Interviewer: The target is dynein light chain from Cyclophyllidea: MMNQRSAYVSDMEPTPRVFMVEKTDFRGKQRSRVMDDIRKCIIDHQSEDGDSQRDLAHDLKEMMDEHYGRYWHVIVGTDYSAFMSYCPGSYIQASYGDLVVLLFRLG

The starting nanobody, numbered sequentially along its chain, is: EVQLVESGGGLVQPGGSLRLSCAASGGTSSYNRMGWFRQAPGKEREFVAAINIETGFTAYADSVKGRFTISADNSKNTAYLQMNSLKPEDTAVYYCAKARGLRSYDWGQGTLVTVSS

Predicted starting complex, target first:
């Protein structure tokens, strides 16, 4: 929101630095809550340096395990391919600019 | 290849409203994000609004929040941008965009919106 940092990072692409949920099978009130929790976690980490993607995955996993059941798996990156199985109602993929997060639960 | 057909641009007085439409056809992208960017003369193309047609999630540029509303008809692969309380600063060519990837888009031809007395 206020931290519209794409104007300051010399990024010349038309990729917006906004949070977007790309895919999910979450439903109900929990769907809106989890989206907001993930957004907040990502935005809070945007003020950090270096290896923040690895730390973000850990923080997202801890947050999800605490509030949405245990055994979450989290992938964070800008370029990857992934294919997995997951429990119904326990999948979400979101983006923030070039950053993509994939969260899913096996059990 | 995705084809995007925009409509709804025109001339309107300050405080007025317009509704843009963008119908998508063709293509086989797994990405369901559609939206609008705009470009005023002499300026860079800037993000306006986006919707993920599958999830219904929306995002807006700060400059249009509360005035513009993006929506979609998933059955028609069509996105709509309702623009209310228009200001002269909203004058631009509005381009519909559909994600081909996370960072790449297919673009429409553009539709001119002019907000002037």
């Amino acid at each position: 929101m206020m931290n519209q940092r794409s104007a300051y990072v010399s990024d010349m692409e038309p990729t917006p630095r906004v949070f977007m949920v790309e895919k999910t099978d979450f439903r109900g009130k929990q769907r809106s809550r989890v989206m907001d929790d993930i957004r907040k976690c990502i935005i809070d980490h945007q003020s950090e340096d270096g290896d923040s993607q690895r730390d973000l995955a850990h923080d997202l996993k801890e947050m999800m395990d605490e509030h949405y059941g245990r055994y979450w798996h989290v992938i964070v990156g800008t370029d990857y391919s992934a294919f997995m199985s997951y429990c119904p109602g326990s999948y979400i993929q979101a983006s923030y600019g070039d950053l993509v997060v994939l969260l899913f639960r096996l059990g | 290849e995705v084809q995007l057909v925009e409509s709804g641009g025109g001339l309107v007085q300050p405080g007025g409203s317009l509704r843009l439409s963008c119908a998508a056809s063709g293509g086989t992208s797994s990405y369901n994000r559609m939206g609008w960017f705009r470009q005023a003369p002499g300026k860079e193309r800037e993000f306006v609004a986006a919707i993920n047609i599958e999830t219904g999630f929306t995002a807006y540029a700060d400059s249009v929040k509360g005035r513009f509303t993006i929506s979609a008809d998933n059955s028609k692969n069509t996105a709509y941008l309702q623009m209310n309380s228009l200001k002269p600063e909203d004058t631009a060519v509005y381009y519909c965009a559909k994600a081909r990837g996370l960072r790449s888009y297919d673009w429409g031809q553009g539709t001119l919106v002019t907000v002037s007395s």

Designer: Every structure and shift in binding here is computed from modelled interfaces, not measured.

Interviewer: What happens with R33F and A50P together? In CDR1, R33 lies against target M20 and forms a salt bridge with E22, while A50 in CDR2 only grazes M20.

Designer: Predicted affinity falls sharply, and the model cannot place the binder reliably. Losing the charge pair could be responsible, as could proline distorting the backbone, but this variant cannot separate them.

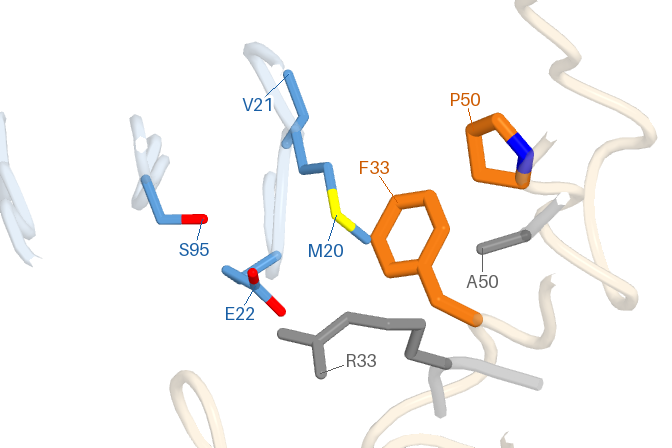
R33F and A50P near target M20, V21, E22 and S95, with old side chains gray, new ones orange and target residues blue. Each close-up shows one of several predicted models, with close polar atoms joined by dashes; the text follows the consensus of the predictions, so the two can differ.

Interviewer: And G101T, at a CDR3 glycine with no lasting target contact?

Designer: Predicted affinity rises, so this becomes the working design. Threonine makes no stable contact either. Elsewhere, binder W107 gains target V9, and binder R103 loses its salt bridge to target D98. The effect may be indirect, with threonine restricting a flexible loop.

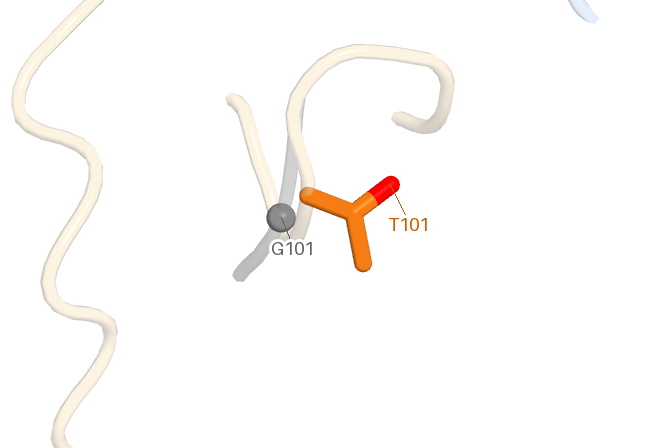
G101T, with no target residue near enough to draw.

Interviewer: Also in CDR3, L102 touches target V100, and R103 hydrogen-bonds to the backbone of target T78. What do L102V and R103S do together?

Designer: Predicted affinity holds about level, and neither is kept. V102 still touches target V100, while S103 rests against target T15 and D98, with a backbone hydrogen bond to T15. These contacts may offset the lost one.

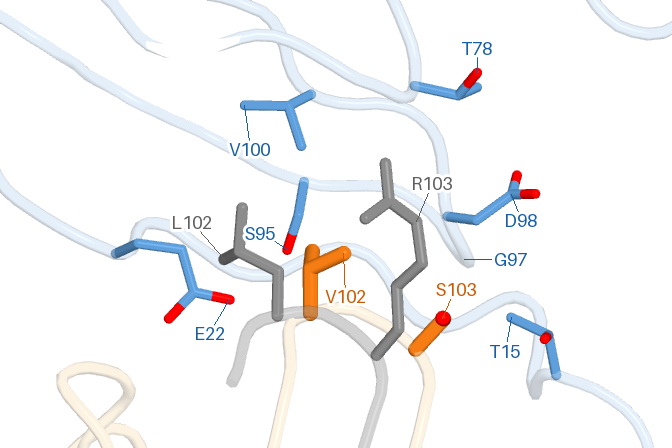
L102V and R103S with target residues including T15, T78, D98 and V100.

Interviewer: How about Y105A? That CDR3 tyrosine only brushes target E13, P14 and P16.

Designer: There is little change in predicted affinity, so tyrosine stays. Alanine has no persistent contact, binder R103 regains its salt bridge to target D98, and binder W107 loses target V9. The ring seems to contribute little.

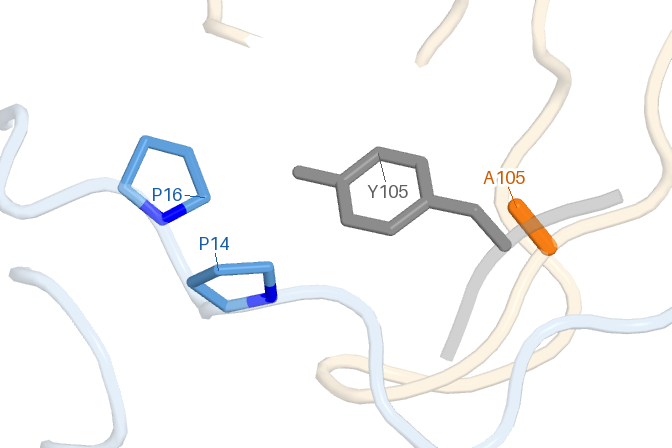
Y105A beside target P14 and P16.

Interviewer: F57 in CDR2 sits against target F19, M20, V21 and M35. What does F57L do?

Designer: Predicted affinity falls steeply, and phenylalanine stays. No dependable binding arrangement emerges. Leucine is also hydrophobic, so this patch probably calls for a particular shape, which a flat ring supplies better than a branched chain.

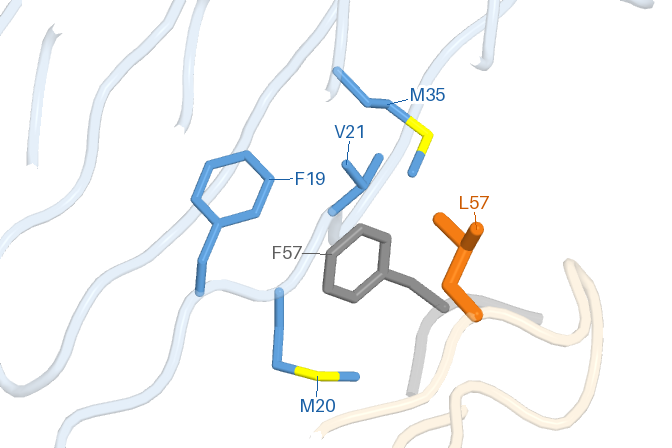
F57L among target F19, M20, V21 and M35.

Interviewer: What about T55V with R103H? T55 in CDR2 touches target V21 and K23, hydrogen-bonds to the V21 backbone, and has a backbone hydrogen bond to target R31. Binder R103 bonds to the backbone of target T78.

Designer: Predicted affinity rises, and both changes enter the working design. The binder shifts, and its N52 loses a hydrogen bond to target E22. V55 touches target V21 and T24 and keeps the R31 bond, while H103 keeps the T78 bond and leans on target D98. Valine may suit the nonpolar surface around V21, but neither change can be credited alone.

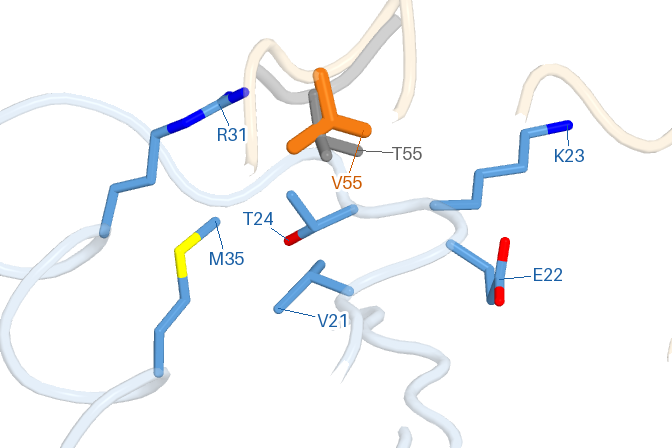
T55V with target V21 through T24, R31 and M35.

Interviewer: And F57Y, adding a hydroxyl to the ring that covers target F19, M20, V21 and M35?

Designer: That brings a rise in predicted affinity, and tyrosine is carried forward. It touches the same residues, so the contacts do not explain the gain. Perhaps the ring preserves the fit while the hydroxyl suits a more polar edge of the patch.

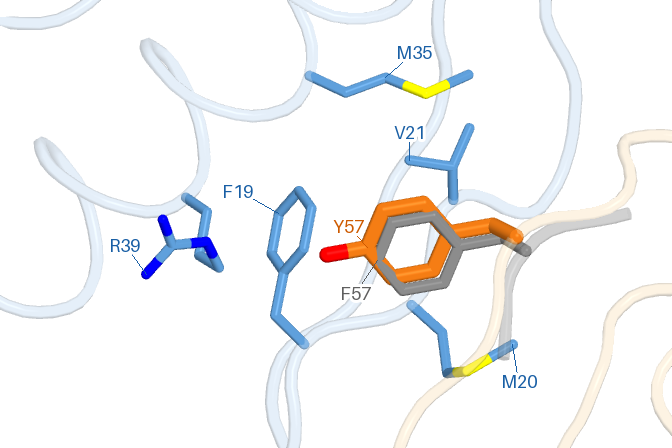
F57Y with target F19, M20, V21, M35 and R39.

Interviewer: What does Y57S do, putting a small polar residue on that same patch?

Designer: Predicted affinity falls, so Y57 remains. Serine touches target V21 and hydrogen-bonds to its backbone, but loses F19, M20 and M35. Binder F37 also loses target P16. The new bond apparently cannot replace the ring's broad coverage.

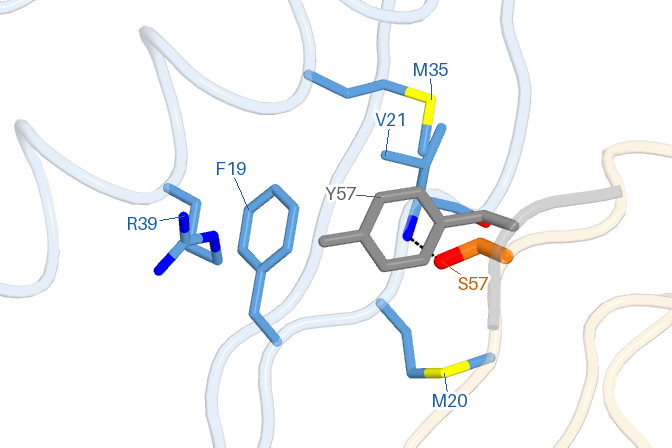
Y57S facing target F19, M20, V21, M35 and R39.

Interviewer: Nearby in CDR2, A59 rests on target V18. How does A59W fare?

Designer: The fall in predicted affinity is large, and alanine stays. The model finds no convincing complex. Tryptophan is probably too bulky for a spot where a methyl group already reaches the target.

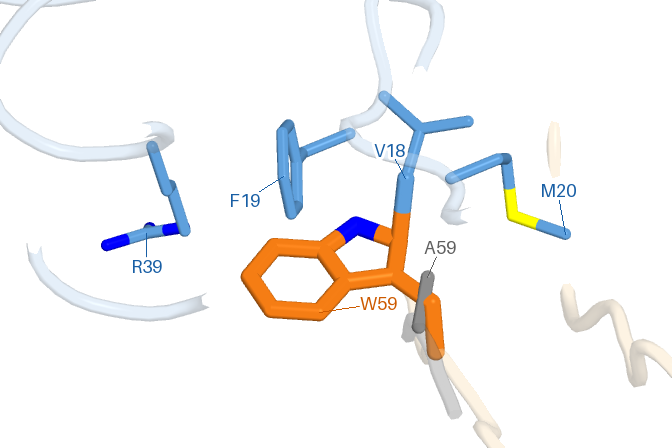
A59W near target V18, F19, M20 and R39.

Interviewer: S30 in CDR1 just skims target K23. What follows from S30Y?

Designer: Predicted affinity is essentially unchanged, and serine stays. Tyrosine lies against target K23, makes a backbone hydrogen bond to it, and bonds to target Y91. Binder E54 gains a salt bridge to K23, and binder N52 a bond to the target V21 backbone. These polar contacts may only repay the cost of displacing water.

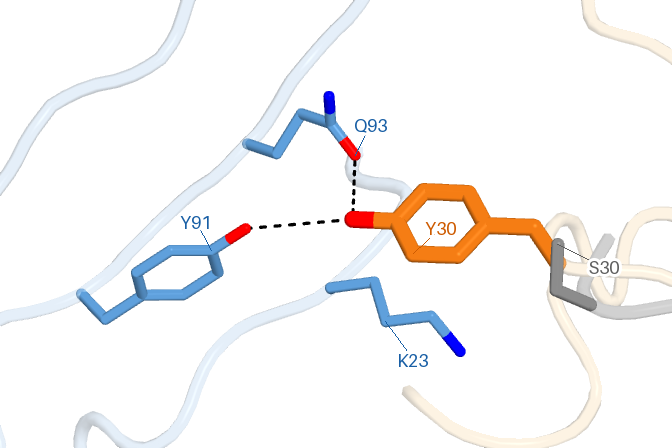
S30Y beside target K23, Y91 and Q93.

Interviewer: What about Y57D, replacing the ring on target F19, M20, V21 and M35 with an acid?

Designer: Predicted affinity falls a long way, so tyrosine is retained. Aspartate keeps target V21 and M35 and bonds to the V21 backbone, but loses F19 and M20. Binder N52 and V55 stop packing against target E22 and K23, respectively. Placing a charge on a hydrophobic patch likely adds to the cost of losing the ring.

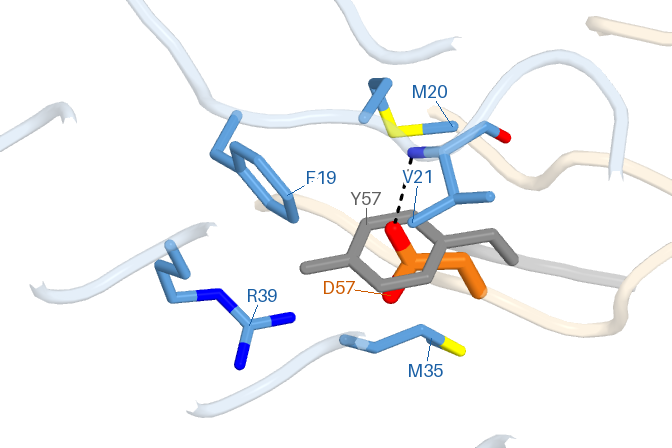
Y57D with target F19, M20, V21, M35 and R39.

Interviewer: Binder V55 now touches target V21, K23 and T24, with a backbone hydrogen bond to R31. What does V55I do?

Designer: It leaves predicted affinity about where it is, and valine stays. Isoleucine keeps those contacts except K23. Binder N52 trades packing against target E22 for a bond to the V21 backbone. The extra carbon seems tolerated without being useful.

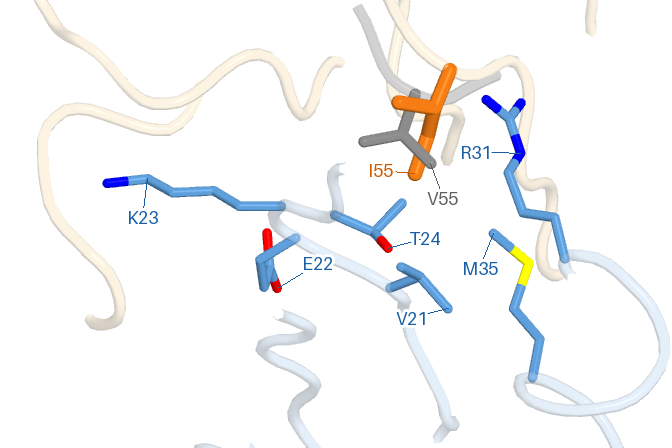
V55I among target V21 through T24, R31 and M35.

Interviewer: And Y57W, a larger aromatic where tyrosine meets target F19, M20, V21 and M35?

Designer: Here predicted affinity falls, and Y57 stays. Tryptophan keeps those contacts, reaches target R39 and bonds to the F19 backbone. Binder Y31 gains target K23 and binder A50 gains M20, but V55 loses its backbone bond to target R31. Accommodating the larger ring may disturb its neighbours, outweighing the extra contacts.

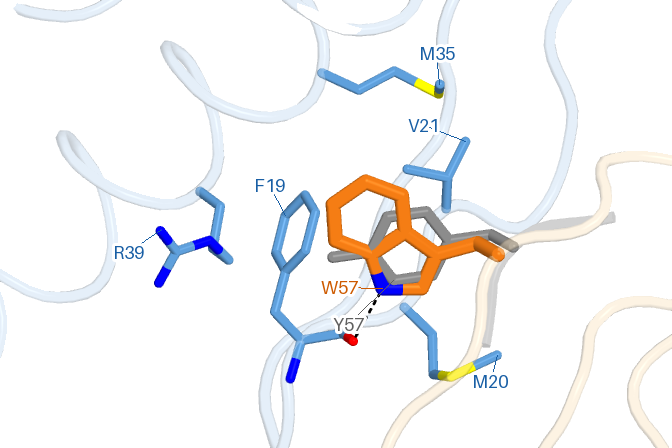
Y57W against target F19, M20, V21, M35 and R39.

Interviewer: How does V55L compare with valine, which touches target V21, K23 and T24 and bonds to R31?

Designer: The two are about equal in predicted affinity, so valine remains. Leucine keeps the packing but loses the R31 bond. Binder A59 gains target M20, and binder N52 again swaps E22 packing for a V21 backbone bond. The position appears to accept several aliphatic shapes.

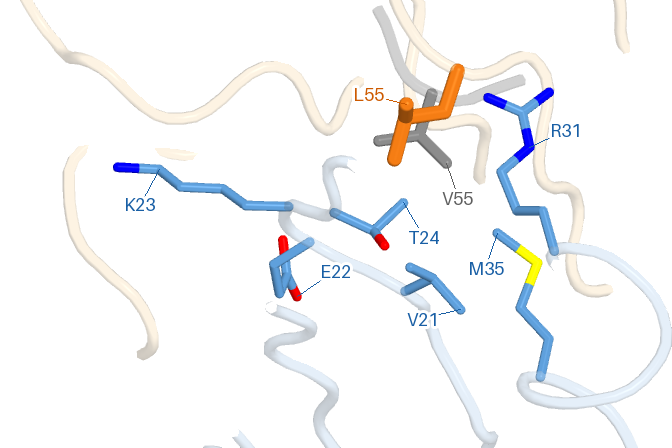
V55L near target V21 through T24, R31 and M35.

Interviewer: Suppose V55Q replaces that same valine, together with R33K at the arginine that touches target M20 and pairs with E22?

Designer: Predicted affinity falls heavily, and neither is kept. Lysine preserves both contacts. Glutamine keeps target K23 and R31 and bonds to the T24 backbone, but leaves V21. Binder A50 gains target M20, Y57 bonds to the target F19 backbone, and N52 loses its packing against target E22. Lost nonpolar contact at V21 could matter, as could lysine's different geometry, since neither change is isolated.

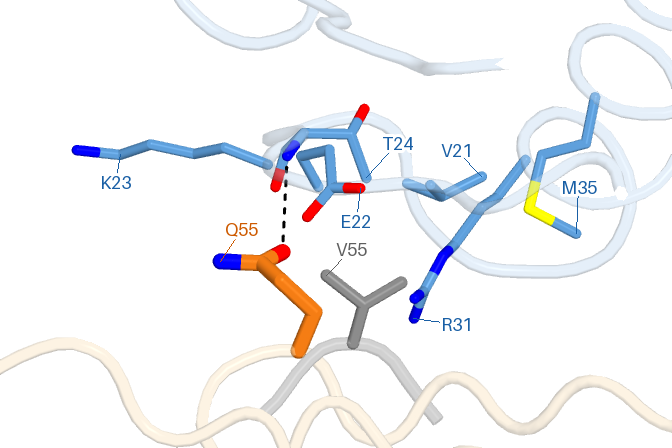
V55Q with target V21 through T24, R31 and M35.

Interviewer: In CDR3, L102 now lies against target E22 and V100. What about L102F?

Designer: Predicted affinity hardly moves, and leucine stays. Phenylalanine keeps both contacts and adds target Q93. This site seems less particular about hydrophobic shape than position 57.

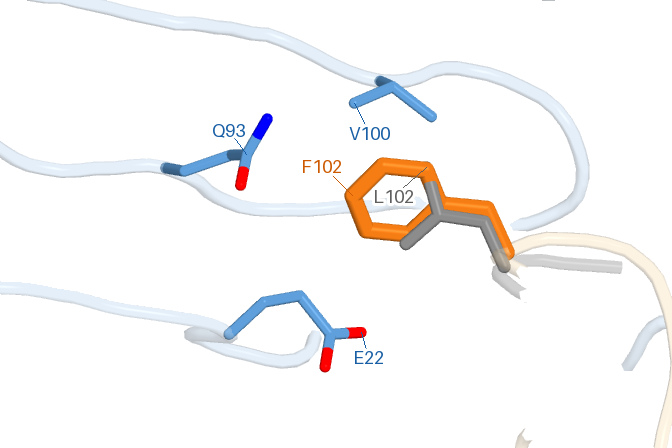
L102F beside target E22, Q93 and V100.

Interviewer: What do S30W and N52R do together? S30 grazes target K23, while N52 in CDR2 rests on target E22 and hydrogen-bonds to its backbone.

Designer: They produce a large fall in predicted affinity and are set aside. W30 finds no stable contact, while R52 keeps the E22 contacts and adds a salt bridge. The binder shifts, with H103 gaining a hydrogen bond to target D98 and V55 losing target T24. The long arginine may force a poorer fit, though tryptophan could contribute too.

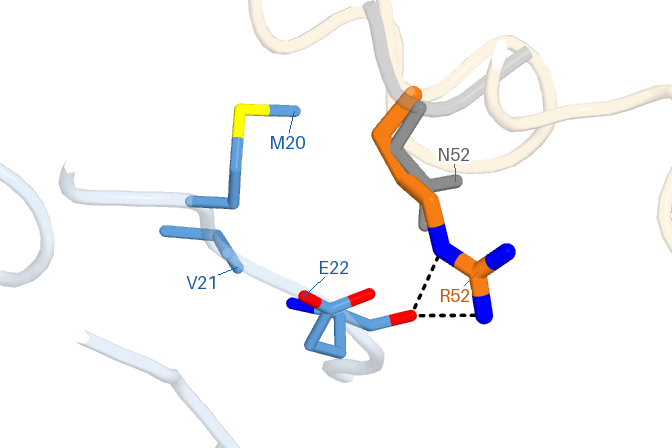
N52R near target M20, V21 and E22.

Interviewer: And S30G alone, at that serine on the fringe of target K23?

Designer: Predicted affinity stays much the same, and the working design keeps serine. Glycine has no lasting contact, which suggests the serine side chain does little at the interface.

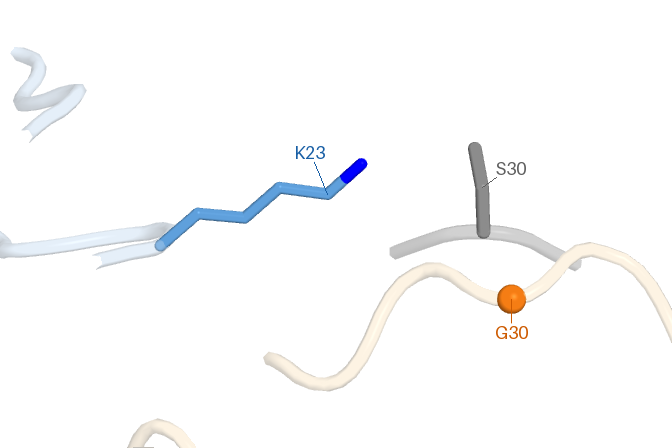
S30G beside target K23.

Interviewer: Binder Y105 now makes a backbone hydrogen bond to target E13. What does Y105R do?

Designer: No real difference appears in predicted affinity, so tyrosine stays. Arginine forms a salt bridge with target E13 and bonds to the P14 backbone, while binder L102 loses target E22. The gains and loss may cancel, or the charge pair may be too exposed to add much.

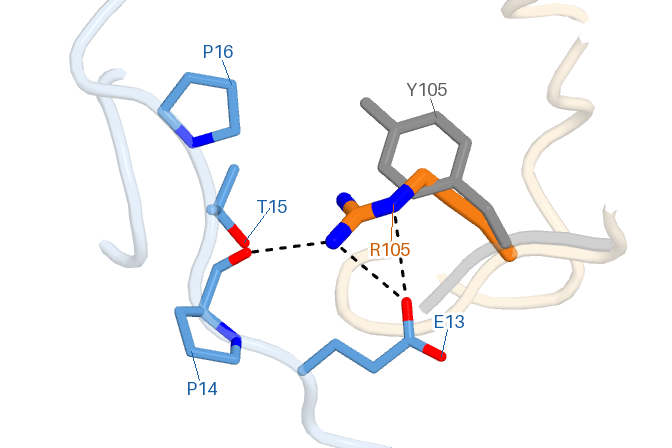
Y105R with target E13, P14, T15 and P16.

Interviewer: Which design comes out best overall?

Designer: The one carrying T55V, F57Y, G101T and R103H. Its predicted affinity is far above that of the start, and its modelled interface is moderately confident. Its sequence is: EVQLVESGGGLVQPGGSLRLSCAASGGTSSYNRMGWFRQAPGKEREFVAAINIEVGYTAYADSVKGRFTISADNSKNTAYLQMNSLKPEDTAVYYCAKARTLHSYDWGQGTLVTVSS

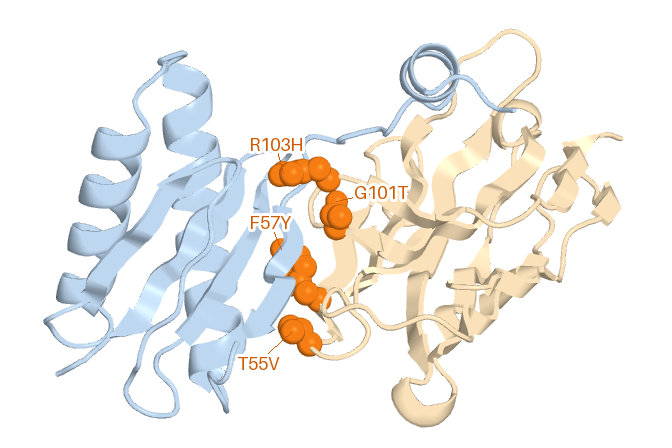
The whole final complex, with the target pale blue, the binder pale orange and side chains that differ from the start as orange spheres.

Interviewer: What does this target want from a binder?

Designer: The predictions favor a close CDR2 fit along the target strand from F19 to T24. At binder position 57, that means a single aromatic ring, preferably tyrosine, covering target F19, M20, V21 and M35. At 55, valine, isoleucine and leucine serve about equally. The predictions also favor a small A59 over target V18, and keeping R33 and N52 against target E22, although the evidence for those two comes from paired changes.

Around this core, framework F37, F47 and W107 cover target P14, P16 and V18, though no variant tests them. In CDR3, the model prefers threonine to glycine at 101, accepts different hydrophobic residues at 102, and places H103 by target T78 and D98 and R100 in a salt bridge with target E13. Binder positions 30 and 105 appear tolerant.

The predictions argue against tryptophan at 59 and against aliphatic, small polar, acidic or oversized residues at 57. Less certainly, they disfavor proline at 50, arginine at 52 and glutamine at 55. Extra hydrogen bonds and salt bridges at the margins do little for predicted affinity, so preserving the central fit comes first.